Q: The target is an HTH luxR-type domain-containing protein from Actinomycetes, possibly just one domain of it.

Target sequence: MAPGDGTIAPGVTRRLIAEFAAPGRARRRPDGPGPAVLDALTRREREVLGCLSEGLSNADIARRLEMAEATVKSHVSRLLGKLELRSRVQAAVLGNELGLRGP

Starting minibinder: SPQIRVFILLFANGTLLVDVEDDEGPLADFTIKVSPDATSEDIKRIVRRIAEKYAKRLGGDVTIEVEEPAPGVYLATVTAHPN

Predicted complex (target, then binder):
Amino acid sequence: MAPGDGTIAPGVTRRLIAEFAAPGRARRRPDGPGPAVLDALTRREREVLGCLSEGLSNADIARRLEMAEATVKSHVSRLLGKLELRSRVQAAVLGNELGLRGP
Amino acid sequence: SPQIRVFILLFANGTLLVDVEDDEGPLADFTIKVSPDATSEDIKRIVRRIAEKYAKRLGGDVTIEVEEPAPGVYLATVTAHPN
Repeated sequence: MAPGDGTIAPGVTRRLIAEFAAPGRARRRPDGPGPAVLDALTRREREVLGCLSEGLSNADIARRLEMAEATVKSHVSRLLGKLELRSRVQAAVLGNELGLRGP
Repeated sequence: SPQIRVFILLFANGTLLVDVEDDEGPLADFTIKVSPDATSEDIKRIVRRIAEKYAKRLGGDVTIEVEEPAPGVYLATVTAHPN
């Protein structure tokens, strides 16, 4: 995998994804995305979110963060719930908008 | 009508991040690697094949609609029709 290749195409935003994938649910938070949204996440959940933002699979995340794949799946489930997102695609877009990268 | 939605996000490195869900929630998530030369039409064919695979869960006649609502974003919607 070439360095820097995990970038989502320009113009893709959480708003656009919410409009087509899960209308209405992503709008429950009137504040919109910002660094403060991350305060609910543990350090590991933030690291997983950064890896999702780079397009990494669960197996790739498990390898990078030195954790079991099952643990990665649990972190993804928990961070989705905390961020009130329905899918890892939405999480990847949010992380990209916030400029997050994995370790 | 029962639906299955396939959502795909293309990353610059040729990774497709795929989410599949039905009306009750998530069914699958996975990644696919594609050629850096893959065109939008190539990716739409992949999306349709994924949607056709999952359409079997609904049974009967289905309609599959594939769209690219933004560059690098793909959506396939499988809709079941009562007979």

A: All structures here are computed, so every effect on binding is a prediction rather than a measurement.

Q: With the starting design as the reference, which direction does predicted binding move when the binder's Phe11 goes to Met and Val73 to Asn?

A: Downward. Phe11, on the first strand, lies against the target's Gly6, Thr7, Ile8, Glu54 and Gly55, while Val73, on the fifth, touches target Val12. The variant cannot be placed reliably, so its contacts are unknown. Losing either the flat ring or the nonpolar valine could be responsible.

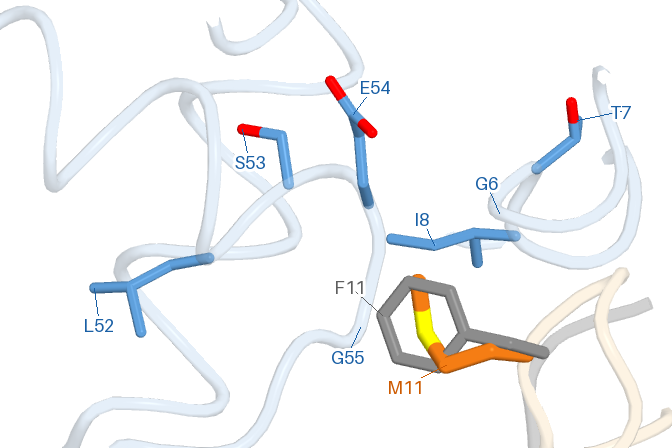
Phe11 to Met, laid onto the reference pose near target Ile8, Glu54 and Gly55, with the old side chain gray, the new one orange and target residues blue. These views use one predicted model apiece and draw its polar contacts as dashes; the text goes by what most predictions agree on, which may be fewer bonds.

Q: If Leu9 were changed to Trp, would binding suffer?

A: Yes, it is predicted to suffer. Leu9, on the first strand, sits against the target's nonpolar Ile8, Val12 and Val89. With Trp the pose becomes uncertain, perhaps because the rigid double ring is too bulky there.

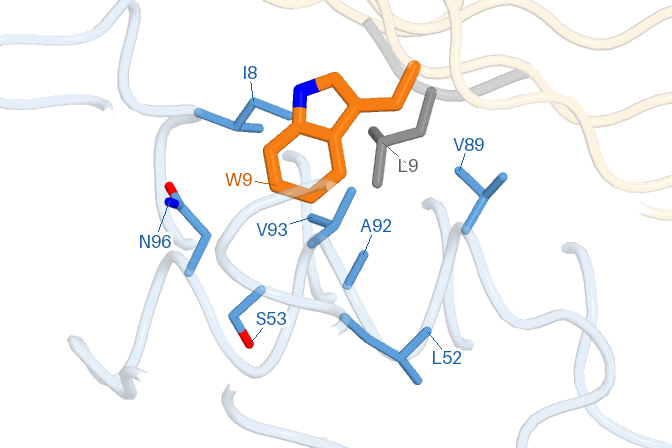
Leu9 to Trp, near target Ile8, Val89, Ala92 and Val93.

Q: True or false: Asn13 to Tyr with Pro71 to Asp makes a weaker binder.

A: True, it is computed to be weaker. Both are loop positions. Asn13 forms a backbone hydrogen bond with target Asp5, and Pro71 grazes target Ala9 and Val12. No dependable pose emerges for the variant, leaving the cause open.

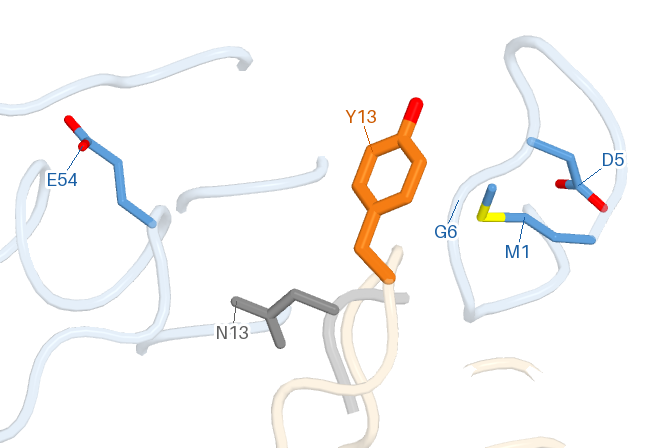
Asn13 to Tyr, near target Asp5, Gly6 and Glu54.

Q: Does Ala12 to Thr with Leu17 to Glu make this binder stickier?

A: No, it is modelled as about equally sticky. In its loop, Thr12 keeps the backbone bond to target Thr7 and adds a side-chain hydrogen bond. On the second strand, Glu17 still touches target Arg88 and Val89 and gains a salt bridge with the arginine. The cost of taking polar groups out of water may cancel these gains. The reference stays.

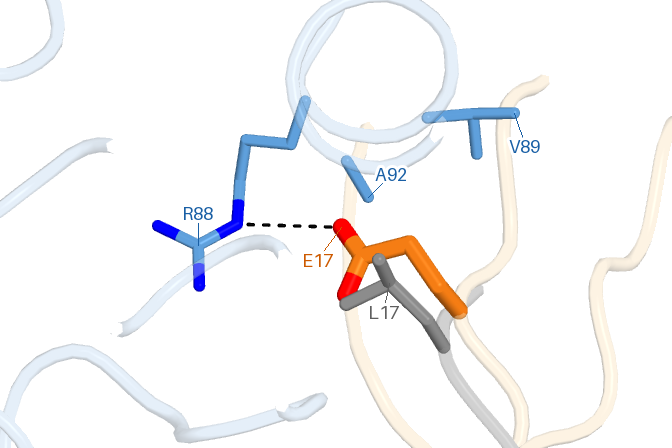
Leu17 to Glu, near target Arg88, Val89 and Ala92.

Q: Which way does binding move with Phe7 to Glu?

A: Sharply upward in the prediction, and this becomes the reference. Phe7, on the first strand, lay against the target's Ile17, Phe20 and Val89. Glu7 keeps the Val89 contact and hydrogen-bonds to target Ser87. That serine comes just before a helix begins, a setting that often suits a negative charge, which may explain why an acid beats a larger nonpolar ring.

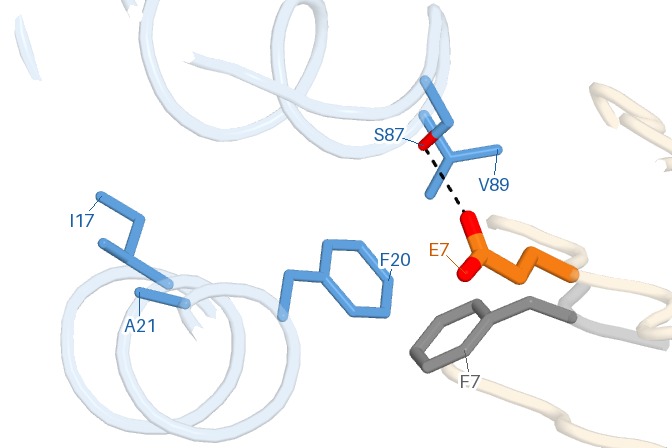
Phe7 to Glu, near target Phe20, Ser87 and Val89.

Q: Would binding suffer with Glu7 to Gln and Phe11 to Asp?

A: Yes, heavily, by prediction, and the pose is no longer trustworthy. Gln removes the charge from the group that bonds to target Ser87. Asp replaces the ring with an acid beside the target's own acidic Glu54. Either could do the damage.

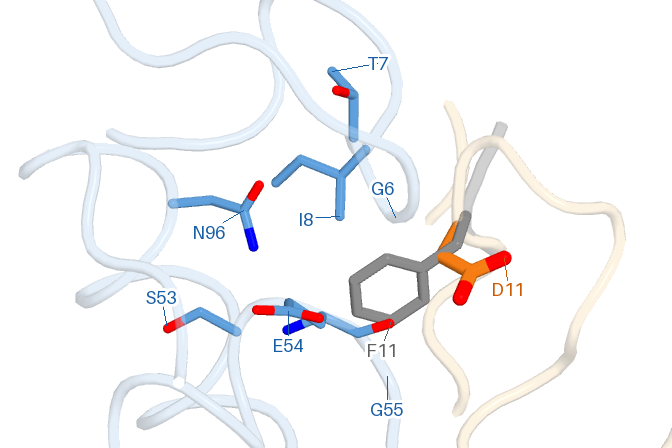
Phe11 to Asp, laid onto the reference pose near target Ser53, Glu54 and Gly55.

Q: True or false: Leu9 to Ile with Asn13 to Gln weakens binding.

A: True, as modelled. In the reference, Leu9 reaches the target's Ile8, Val89, Ala92 and Val93, whereas Ile9 keeps only Ile8 and Val89. Neither residue at position 13 holds a steady contact. Isoleucine branches near the backbone and may lack the reach, though the pairing prevents firm blame.

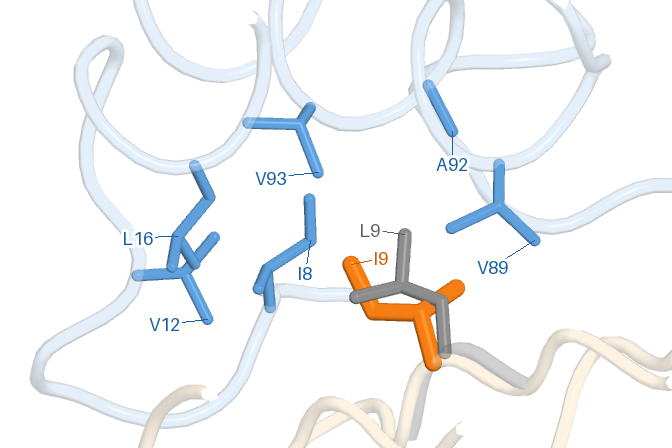
Leu9 to Ile, near target Ile8, Val89, Ala92 and Val93.

Q: Is the binder stickier with Leu17 to Met and Glu24 to Ala?

A: Yes, it is predicted to be stickier, and both changes enter the reference. Leu17 rested only on target Arg88, but the longer, flexible Met17 also reaches target Leu52, Gly55 and Ala92. Loop position 24 has no lasting contact before or after. Met17 is the likelier contributor, although it is not tested alone.

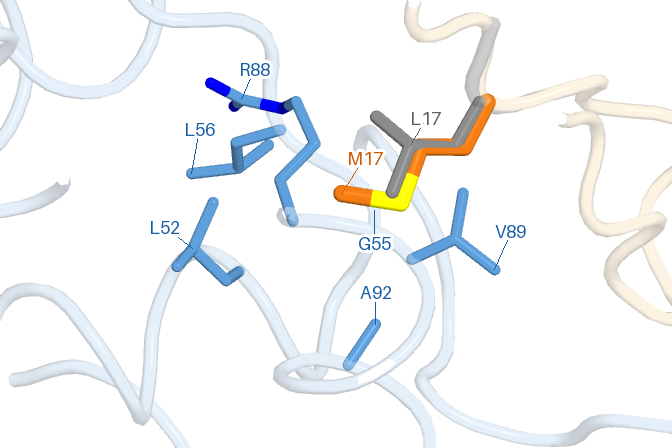
Leu17 to Met, near target Leu52, Gly55, Arg88 and Ala92.

Q: Where does binding go with Asp19 to Lys and Leu75 to Phe?

A: Steeply downward in the model. Asp19, on the second strand, lies against target Arg88, and Leu75, on the fifth, just brushes target Phe20. The variant has no reliable placement. A positive lysine beside that arginine could be repelled, but the bulkier Phe75 may also matter.

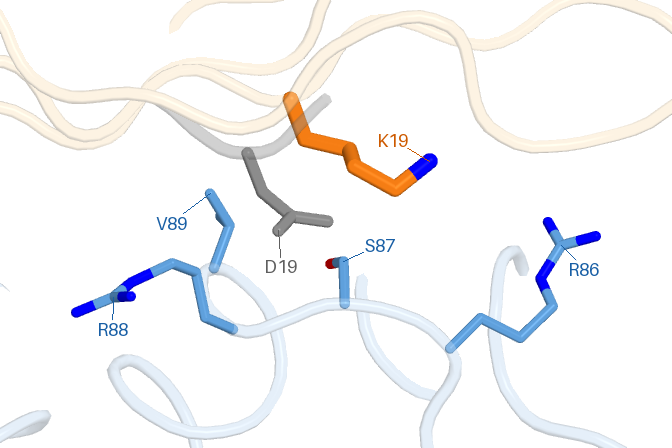
Asp19 to Lys, near target Arg86, Ser87 and Arg88.

Q: If Glu7 became Arg and Phe11 became Tyr, would binding suffer?

A: Yes, a large loss is predicted, with the pose left in doubt. Arg reverses the charge next to target Ser87, in a stretch that already carries the target's Arg86 and Arg88. Tyr keeps the ring but adds a hydroxyl that may not fit near target Ser53 to Gly55. Their effects cannot be separated.

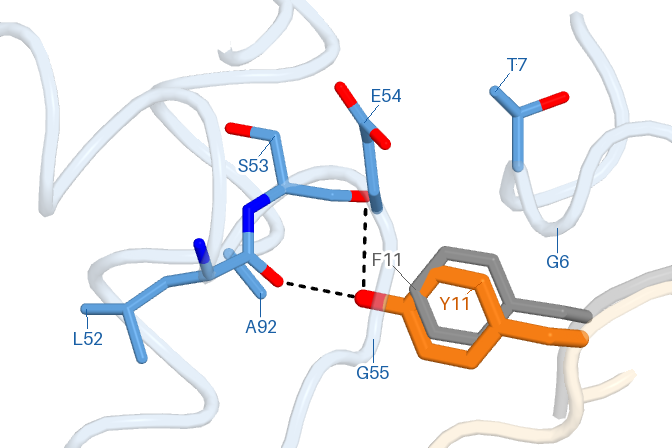
Phe11 to Tyr, near target Ser53, Glu54 and Gly55.

Q: True or false: Met17 to Phe with Asp19 to Trp makes a weaker binder.

A: True, much weaker by prediction. Phe17 keeps the target's Leu52, Arg88 and Ala92 and trades Gly55 for Leu56. Trp19 touches target Ser87 as well as Arg88. Contacts alone do not explain the drop, though the rings may crowd the site, and an acid beside Arg88 is gone.

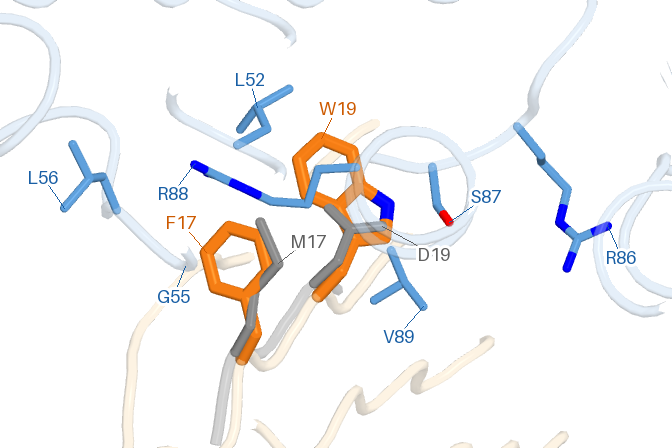
Met17 to Phe and Asp19 to Trp, near target Leu52, Leu56, Ser87 and Arg88.

Q: Does Asp29 to Asn with Ala70 to Glu make it stickier?

A: No, computed stickiness is about equal, so the reference stands. On the third strand, Asn29 still touches target Asn58 and Arg88. It loses the Arg88 salt bridge but also escapes a like charge, target Glu69. Loop position 70 swaps contact with target Leu16 for a salt bridge to target Arg15, and the binder's Asp19 now pairs with Arg88. Gains and losses may balance.

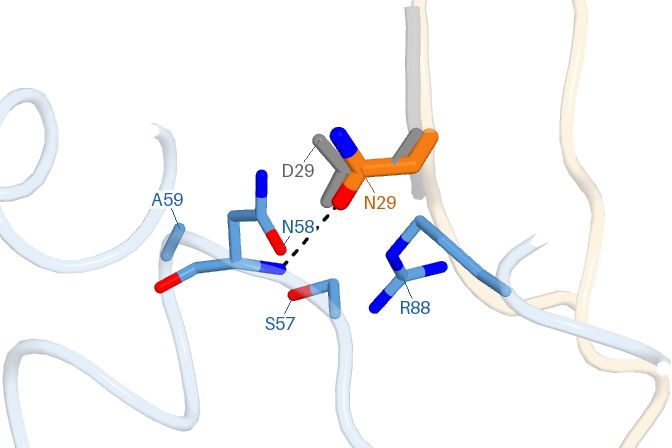
Asp29 to Asn, near target Asn58 and Arg88.

Q: Which direction does binding take with Leu9 to Met and Glu21 to Leu?

A: Upward, the model predicts, giving a new reference. Leu9 touched target Ile8 and Val93, while Met9 lies along a target helix at Ala92, Val93 and Asn96. On the second strand, Glu21 only skimmed target Arg86 to Arg88, whereas Leu21 settles against Arg86 and Ser87.

The pose also shifts. The binder's Glu7 gains a hydrogen bond to target Gln90 and its Asp19 one to the Arg88 backbone, while Phe11 leaves target Gly6 and Ile8. The benefit may come from this reseating, and neither change can claim it alone.

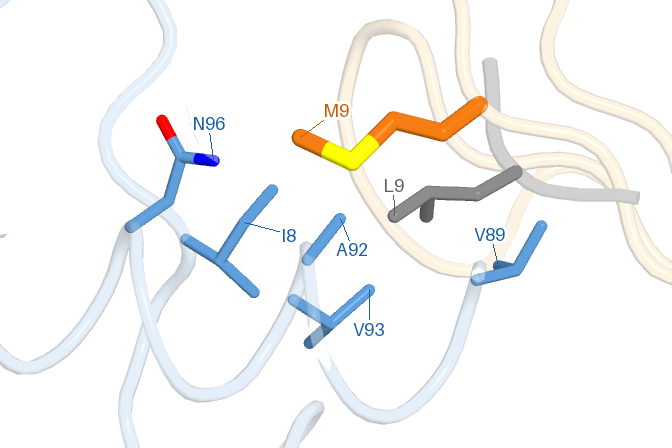
Leu9 to Met, near target Ala92, Val93 and Asn96.

Q: Would binding suffer with Glu7 to Ser and Phe11 to Ser?

A: Yes, severely, as predicted. Ser7 still touches target Phe20 and Val89 but loses the hydrogen bonds to Ser87 and Gln90. Ser11 hardly reaches the target's Ser53 to Gly55 stretch that the ring covered. Both side chains look too short for their jobs.

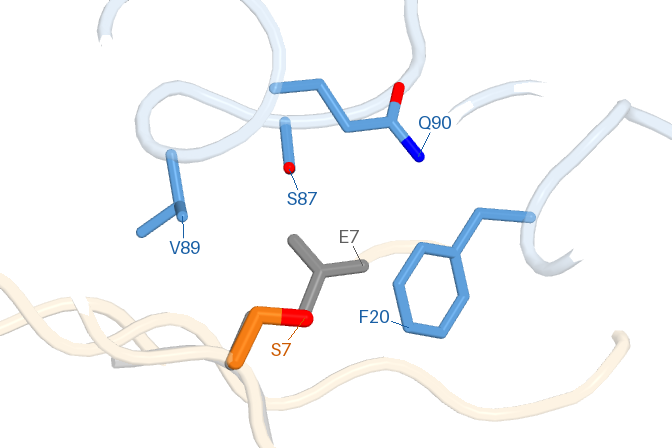
Glu7 to Ser, near target Phe20, Ser87, Val89 and Gln90.

Q: True or false: Thr31 to Asn weakens binding.

A: False, predicted binding barely shifts, and Thr31 stays. On the third strand, it only grazes target Arg88. Asn31 hydrogen-bonds to that arginine and the target's Gly55 backbone, and touches Ser57. These bonds may merely replace ones made with water.

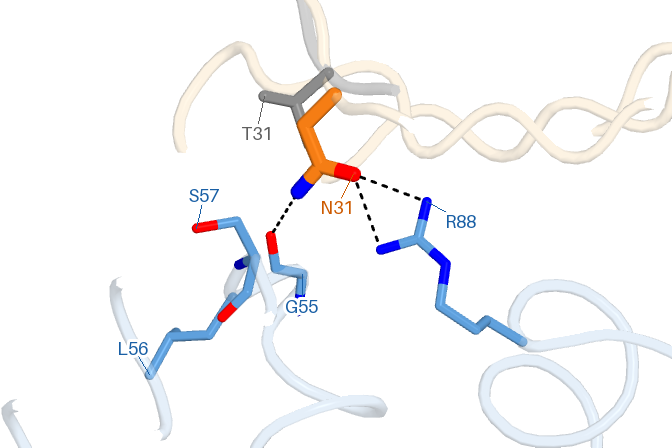
Thr31 to Asn, near target Gly55, Ser57 and Arg88.

Q: Does Met9 to Thr make the binder stickier?

A: No, it is modelled as far less sticky. Thr9 gives up the target's Ala92, Val93 and Asn96 and touches only Val89. Together with the Ile and Trp results, this suggests the site favors a nonpolar side chain with reach but little bulk.

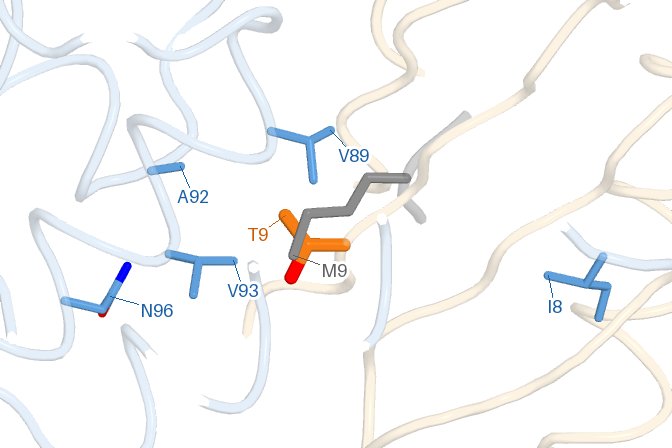
Met9 to Thr, near target Val89, Ala92, Val93 and Asn96.

Q: Which way does binding move with Asp61 to Pro?

A: Nowhere; the prediction stays flat and the reference is unchanged. Neither residue at this loop position makes steady contact with the target, so there is probably little to gain or lose.

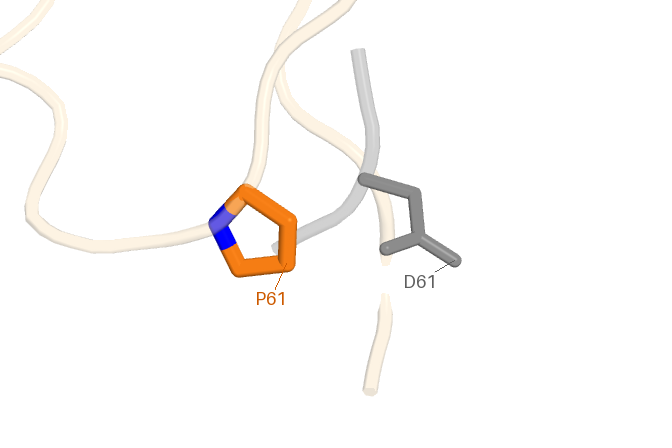
Asp61 to Pro, with no target residue close enough to draw.

Q: If Arg5 were changed to Lys and Phe11 to Asp, would binding suffer?

A: Yes, the predicted loss is large. Lys5, on the first strand, preserves the salt bridge with target Glu19 and the contact with Phe20, and adds a bond to the Glu19 backbone. Asp11 keeps only target Gly55, losing Ser53 and Glu54, and the binder's Met9 slips off target Val93 and Asn96. That points toward Asp11, without isolating it.

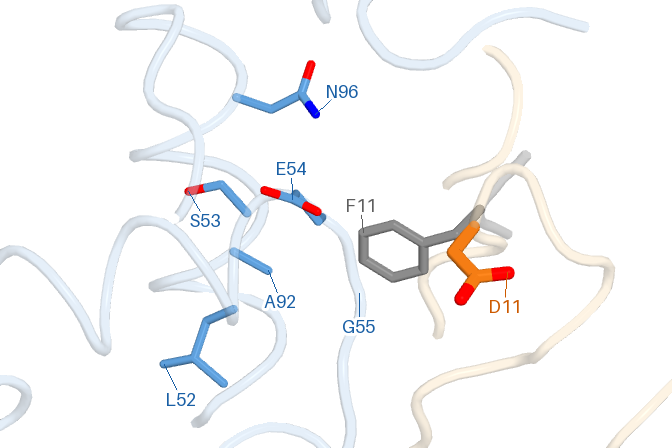
Phe11 to Asp, near target Ser53, Glu54 and Gly55.

Q: Which design comes out best overall?

A: The one carrying Phe7 to Glu, Leu9 to Met, Leu17 to Met, Glu21 to Leu and Glu24 to Ala. It is predicted to bind far better than the start, with a confidently modelled interface.

Its sequence is: SPQIRVEIMLFANGTLMVDVLDDAGPLADFTIKVSPDATSEDIKRIVRRIAEKYAKRLGGDVTIEVEEPAPGVYLATVTAHPN

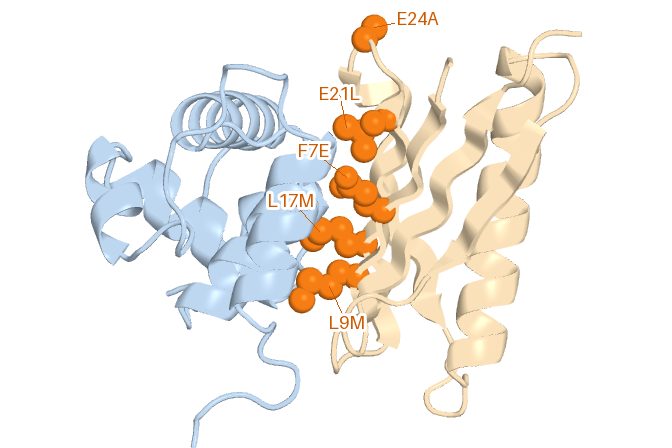
The whole final complex, with the target pale blue, the binder pale orange and side chains that differ from the start as orange spheres.

Q: What does this target want from a binder?

A: The predictions favor an interface carried by the binder's first two strands, set against the target's Arg86 to Asn96 and Leu52 to Gly55 stretches. The clearest gain is Glu at position 7, hydrogen-bonding to target Ser87 and Gln90. Position 9 favors a long, slim nonpolar side chain, with Met reaching target Ala92, Val93 and Asn96. Met17 similarly spans target Leu52, Gly55, Arg88 and Ala92, and Leu21 rests on Arg86 and Ser87, though each arrives alongside another change.

The models also favor keeping Phe11 over target Ser53 to Gly55, and Asp19 bonded to the backbone of target Arg88 and Val89. Every variant replacing either fares worse, always with a second change present. The binder's Arg5 and Asp29 add salt bridges to target Glu19 and Arg88, although the latter appears replaceable.

The predictions argue against Thr or Trp at position 9 and, less certainly, against positive charges at 7 or 19 and large rings at 17 and 19 together. Extra polar contacts at 12, 31 or 70 bring no clear predicted gain.